Scientist: The target is a DUF2262 domain-containing protein from Betaproteobacteria.

Target sequence: MFDFLRQRRFEDSELGQFTRVRTMWFPVKTQDCLCVSMEGGKEQPSSEVVEVARRLLREPNHLVQAAESFVRSHDGAQEFIAGHGELVCDGFTVYESGKFSVEFSLTGWADAMITVPFEGSEPCAVSLGD

Starting nanobody, each chain numbered sequentially as shown: QVQLVETGGGLVQAGGSLRLSCAASGNIIIIYFMGWFRQAPGKQRELVAAIASNGYKIYADSVKGRFTISRDNTKGSVYLQMNSLKPEDTAVYYCAAKIVSEDVGLKAYWGRGTQVTVSS

Colleague: Both the structures and the verdicts on binding here are computed, the verdicts being derived from scores on modelled interfaces; none of it is measured.

Scientist: The first variant changes Gly105 to Ser, in the binder's CDR3. What does Gly105 touch, and what happens?

Colleague: Gly105 has only slight contact with the target's Val21 and Phe26. Predicted binding is essentially unchanged, so the starting design remains the reference. The model finds no clear placement for Ser105. A small polar side chain probably offers little to a largely nonpolar spot.

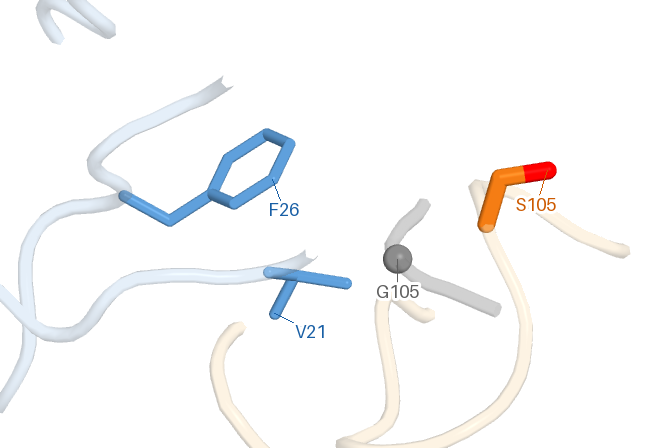
Close-up of the binder's Gly105 to Ser, with the old side chain gray, the new one orange and the target's Val21 and Phe26 blue. Throughout, dashed lines are the polar contacts of just the one model drawn; some don't hold up in repeat predictions, and the text doesn't count them.

Scientist: Next is Phe33 to Leu, in CDR1. Phe33 packs against the target's Thr107 and Ala110.

Colleague: Predicted binding is improved, and Leu33 is carried forward in the new reference. Leu33 gives up Ala110 but keeps Thr107 and adds Val88 and Ser105. Elsewhere, the binder's Lys98 gains a salt bridge with the target's Asp90. Leu is smaller than Phe and still nonpolar, which probably suits this patch better.

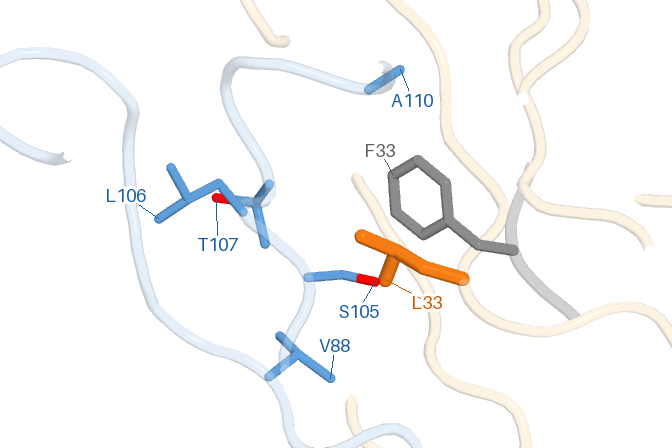
Close-up of the binder's Phe33 to Leu, with the target's Val88, Ser105, Leu106, Thr107 and Ala110.

Scientist: What about Lys98 to Met, in CDR3?

Colleague: Lys98 is busy: besides that salt bridge with Asp90, it hydrogen-bonds to Ser105 and to the backbone of Phe104 and Ala112, all on the target. With Met, predicted binding is greatly reduced, and the reference stands. The modelled complex no longer settles into a reliable arrangement. Met is uncharged, so it cannot pair with Asp90, which is the likely reason.

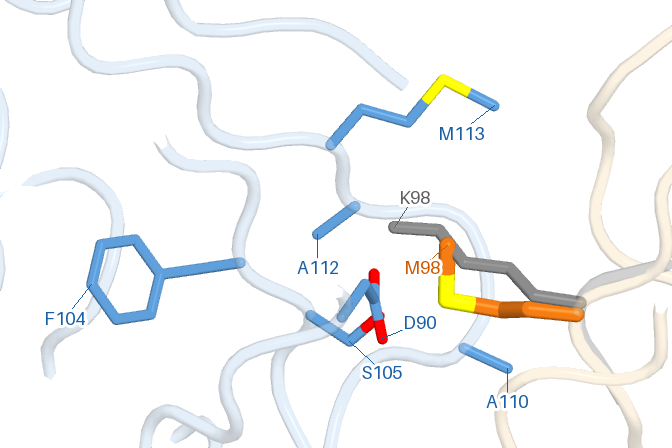
Close-up of the binder's Lys98 to Met, the variant laid onto the earlier design's pose, with the target's Asp90, Phe104, Ser105, Ala110, Ala112 and Met113.

Scientist: Now two changes together: Ile29 to Val in CDR1, which packs on the target's Thr19, and Gly105 to Leu in CDR3, where Gly has slight contact with Val21 and Arg22.

Colleague: Predicted binding is improved, and both changes enter the reference. Val29 keeps Thr19 and adds Val21 and Phe26; Leu105 packs on Val21, Arg22 and Phe26. One backbone hydrogen bond, from the binder's Val104 to the target's Arg22, disappears. The extra nonpolar contact around Phe26 probably helps, but the pair can't be split into separate credits.

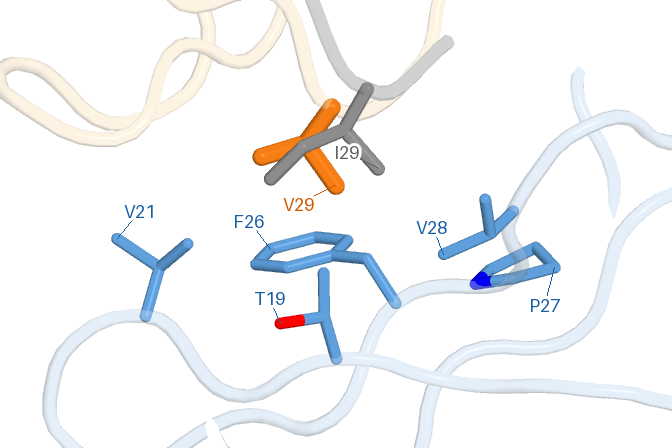
Close-up of the binder's Ile29 to Val, with the target's Thr19, Val21, Phe26, Pro27 and Val28.

Scientist: Then Tyr32 to Arg, in CDR1. The Tyr packs on the target's Cys35 and Asp90 and hydrogen-bonds to Ser37.

Colleague: Predicted binding is greatly reduced, so Tyr32 stays in the reference. Arg32 retains the Ser37 hydrogen bond and the contact with Asp90 but loses Cys35. Nearby, the binder's Ile30 lets go of Phe26 and Leu33 of Ser105. Losing the aromatic ring may matter, though the contacts alone don't account for so large a drop.

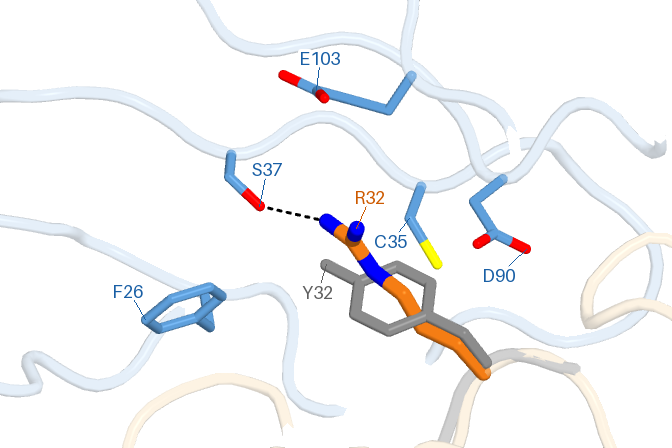
Close-up of the binder's Tyr32 to Arg, with the target's Phe26, Cys35, Ser37, Asp90 and Glu103.

Scientist: How does Ser101 to Val do, in CDR3? That Ser only grazes the target's Val21.

Colleague: Predicted binding is greatly reduced, and the reference doesn't move. Val101 itself grazes Val21 just as Ser does. The losses are in its neighbors: the binder's Leu105 drops Val21 and Arg22, and Ile30 drops Phe26. Why this change would disturb them is not clear from the contacts.

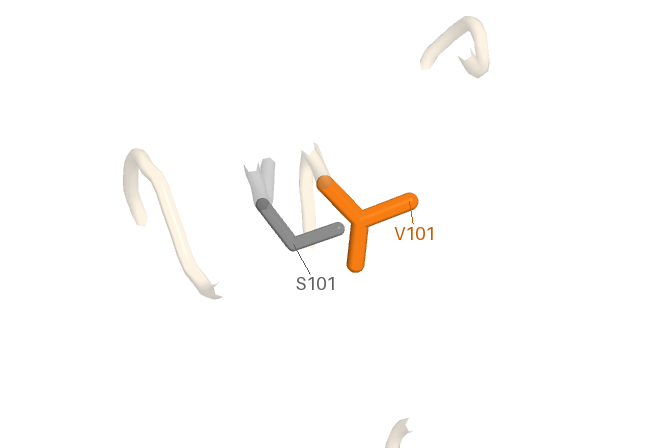
Close-up of the binder's Ser101 to Val, where no target residue is close enough to be drawn.

Scientist: Another pair: Leu33 to Trp in CDR1 and Lys98 to Arg in CDR3. Leu33 packs on the target's Val88, Ser105 and Thr107, while Lys98 has its salt bridge with Asp90 and hydrogen bonds to Ser105 and the backbone of Ala112.

Colleague: Predicted binding is greatly reduced, and neither change is kept. Trp33 swaps the old packing for a hydrogen bond to Ser105 and contact with Ala110. Arg98 preserves the salt bridge and hydrogen-bonds to the backbone of Ala110 and Ala112. The bulk of Trp may be the problem, but the two changes aren't tested apart here.

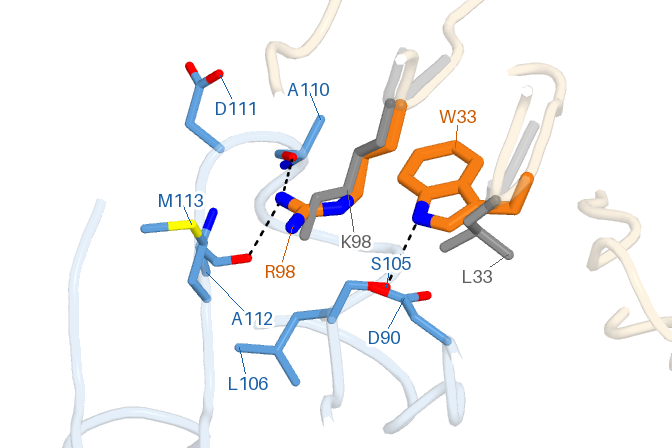
Close-up of the binder's Lys98 to Arg and Leu33 to Trp, with the target's Asp90, Ser105, Leu106, Ala110, Asp111, Ala112 and Met113.

Scientist: And Leu33 to Lys, with that same Leu packing on Val88, Ser105 and Thr107?

Colleague: Predicted binding is greatly reduced; Leu33 remains in the reference. No dependable pose comes out of the model, so there are no new contacts to read. A charged side chain likely fits poorly where Leu makes nonpolar contact.

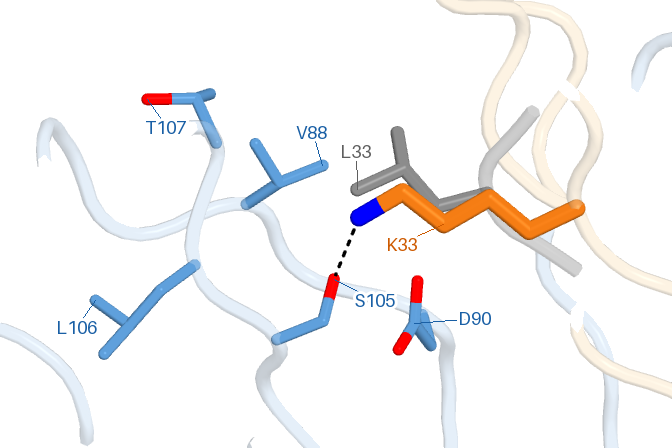
Close-up of the binder's Leu33 to Lys, with the target's Val88, Asp90, Ser105, Leu106 and Thr107.

Scientist: Next, Tyr32 to Ile in CDR1 with Leu105 to Tyr in CDR3. Tyr32 touches the target's Cys35, Asp90 and Ser37; Leu105 packs on Val21, Arg22 and Phe26.

Colleague: Predicted binding is greatly reduced, and the reference keeps both original residues. Again the complex has no trustworthy placement. Ile32 lacks the hydroxyl and the ring of Tyr, and Tyr105 is bulkier and more polar than Leu. Either could hurt, and this variant can't say which.

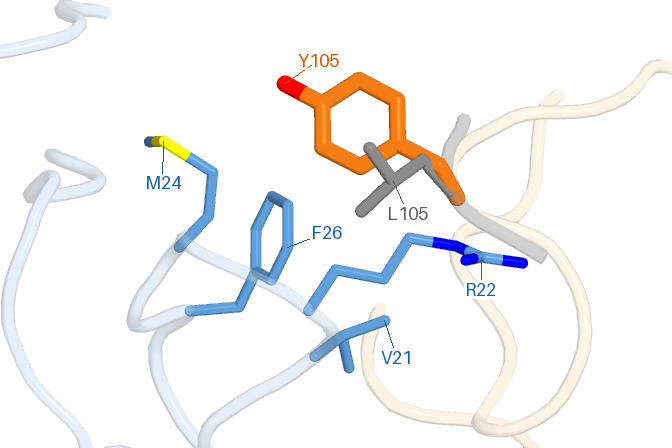
Close-up of the binder's Leu105 to Tyr, with the target's Val21, Arg22, Met24 and Phe26.

Scientist: Ser53 to Trp, in CDR2? The Ser sits lightly beside the target's Asp32, Cys33, Cys35 and Asp90.

Colleague: Predicted binding is reduced, so Ser53 stays. Yet Trp53 makes plenty of contact: Pro27, Thr30, Cys33, Leu34 and Cys35. In exchange, the binder's Ile30 loses Cys35, Tyr32 loses its hydrogen bond to Ser37, and Leu33 loses Val88. The large ring system probably crowds out contacts worth more than its own.

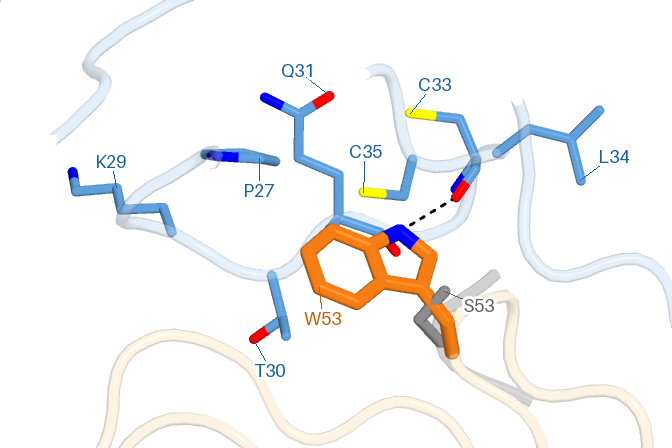
Close-up of the binder's Ser53 to Trp, with the target's Pro27, Lys29, Thr30, Gln31, Cys33, Leu34 and Cys35.

Scientist: Then Ser53 to His, combined with Leu105 to Trp. Ser53 has those same light contacts, and Leu105 packs on Val21, Arg22 and Phe26.

Colleague: Predicted binding is reduced, and the reference is retained. His53 hydrogen-bonds to the backbone of the target's Thr30 and packs on Cys35. Trp105 holds Phe26 and reaches Met24, but loses Val21 and Arg22. Tyr32 and Leu33 lose the same contacts as with Trp53. Added bulk is a plausible cause, at one position or both.

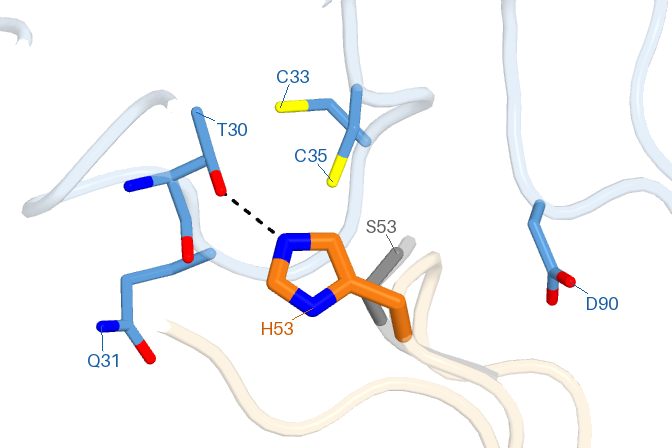
Close-up of the binder's Ser53 to His, with the target's Thr30, Gln31, Cys33, Cys35 and Asp90.

Scientist: Two in CDR3: Val100 to Ile, where Val packs on the target's Phe26, and Leu105 to Val.

Colleague: Predicted binding is reduced, and neither change is adopted. Ile100 still packs on Phe26, but Val105 holds no lasting contact with the target, where Leu105 has Val21, Arg22 and Phe26. Val is shorter than Leu and may fall short there, though the paired change leaves some doubt.

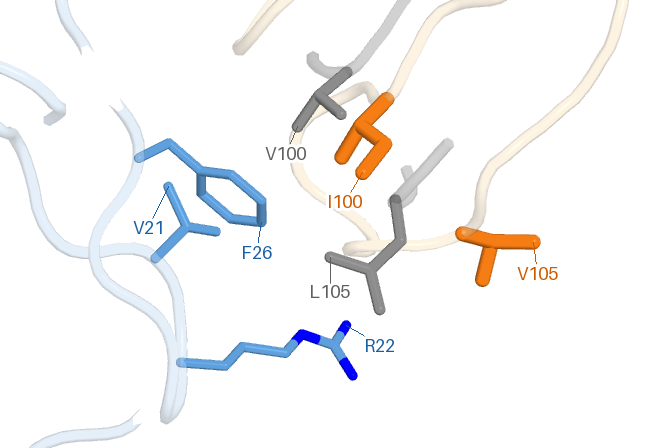
Close-up of the binder's Leu105 to Val and Val100 to Ile, with the target's Val21, Arg22 and Phe26.

Scientist: What of Tyr56 to Phe, in CDR2? Tyr56 just brushes the target's Glu86.

Colleague: Predicted binding is greatly reduced, and Tyr56 stays. Phe56 has no stable contact, and the binder's Asn73 loses its hydrogen bond to the backbone of the target's Thr30. The change removes only a hydroxyl, so its polarity may matter, but the contacts don't explain a drop this large.

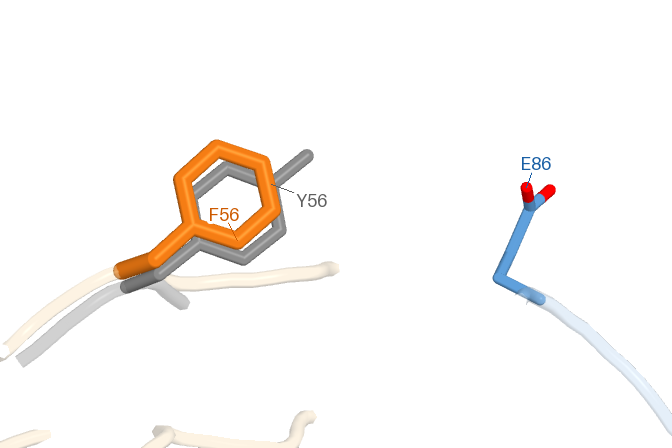
Close-up of the binder's Tyr56 to Phe, with the target's Glu86.

Scientist: And Tyr56 to Arg, at the same spot beside Glu86?

Colleague: Predicted binding is greatly improved, and Arg56 joins the reference. It hydrogen-bonds to the backbone of the target's Leu87, a contact Tyr56 lacks. Its positive charge probably also suits the neighborhood of the negatively charged Glu86, although no salt bridge is modelled.

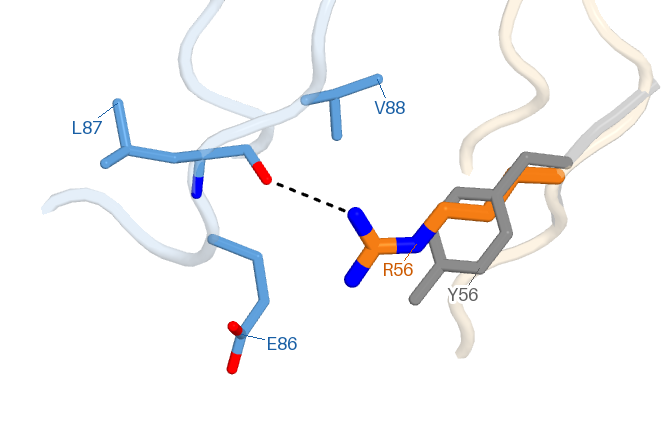
Close-up of the binder's Tyr56 to Arg, with the target's Glu86, Leu87 and Val88.

Scientist: Now Ser101 to Thr with Leu106 to Lys, both in CDR3. Ser101 grazes the target's Val21, and Leu106 packs on Met113.

Colleague: Predicted binding is about unchanged, so the reference stays as it is. Thr101 grazes Val21 as before. Lys106 forms a salt bridge with Asp90, but the binder's Lys98 loses its own with that residue. One charge pairing replacing another may be why the balance barely shifts.

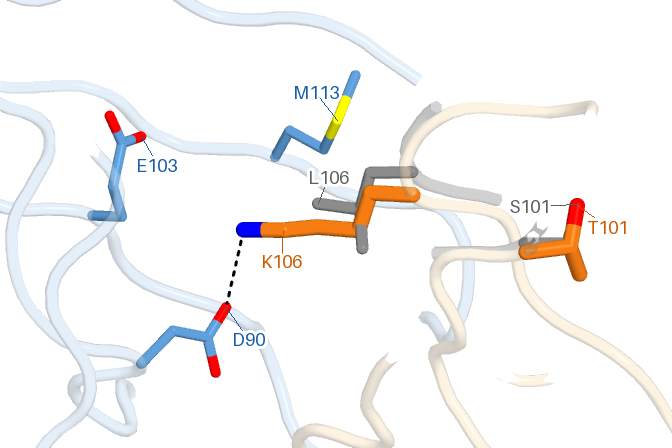
Close-up of the binder's Leu106 to Lys and Ser101 to Thr, with the target's Asp90, Glu103 and Met113.

Scientist: Tyr32 to Phe and Leu33 to Pro, side by side in CDR1? In the reference, Tyr32 packs on the target's Cys35 and Asp90, and Leu33 on Ser105 and Thr107.

Colleague: Predicted binding is greatly reduced, and both original residues stay. The model gives no firm pose. Phe32 loses a hydroxyl and Pro33 is smaller than Leu, but the result can't be pinned on either one.

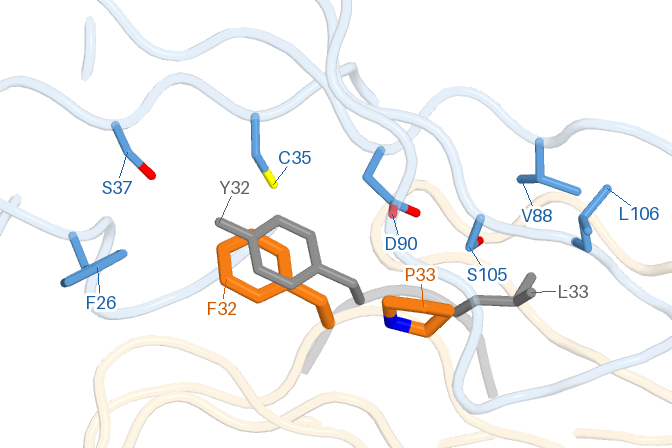
Close-up of the binder's Leu33 to Pro and Tyr32 to Phe, with the target's Phe26, Cys35, Ser37, Val88, Asp90, Ser105 and Leu106.

Scientist: So which design ends up best?

Colleague: The one with Val29, Leu33, Arg56 and Leu105. Its predicted binding is greatly improved over the starting nanobody.

Final nanobody sequence: QVQLVETGGGLVQAGGSLRLSCAASGNIVIIYLMGWFRQAPGKQRELVAAIASNGRKIYADSVKGRFTISRDNTKGSVYLQMNSLKPEDTAVYYCAAKIVSEDVLLKAYWGRGTQVTVSS

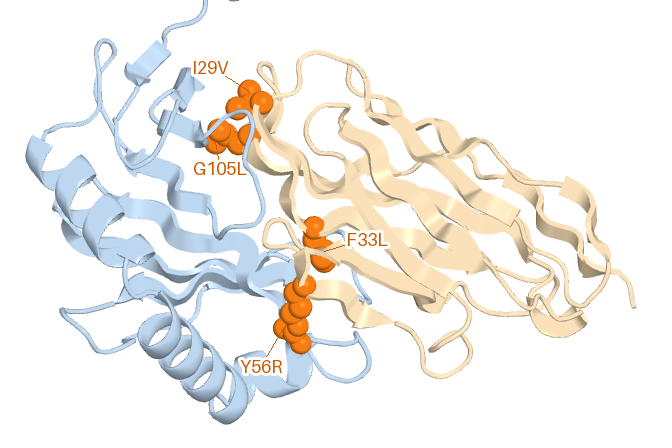
The whole final complex, with the target pale blue, the binder pale orange and the side chains that differ from the start as orange spheres.

Scientist: What does this target want from a binder?

Colleague: The predictions favor a nonpolar core with a few well-placed charges. At position 33 they favor Leu over Phe, and Lys fares badly there; Trp and Pro also do, but only in paired changes. Val29 and Leu105, helpful as a pair, sit with Ile30 and Val100 around the target's Phe26. At 105, Ser adds nothing, and Val, Trp and Tyr all appear in weaker variants, each alongside another change.

Scientist: And the polar positions?

Colleague: Keep Lys98, which pairs with the target's Asp90; losing its charge to Met is costly, while Arg is tested only beside Trp33. Arg56 is the clearest single gain, reaching the backbone of Leu87 near Glu86. Keep Tyr32 too: Arg alone is poor, and Ile and Phe fail in company.

Scientist: What should a designer avoid?

Colleague: Bulk at Ser53, where Trp lowers predicted binding and His does so in a pair, and Val at 101, even though that residue hardly meets the target. Position 106 looks more forgiving, since Lys with Thr101 changes little. A new contact is no guarantee of a gain: Trp53 makes several and still loses ground.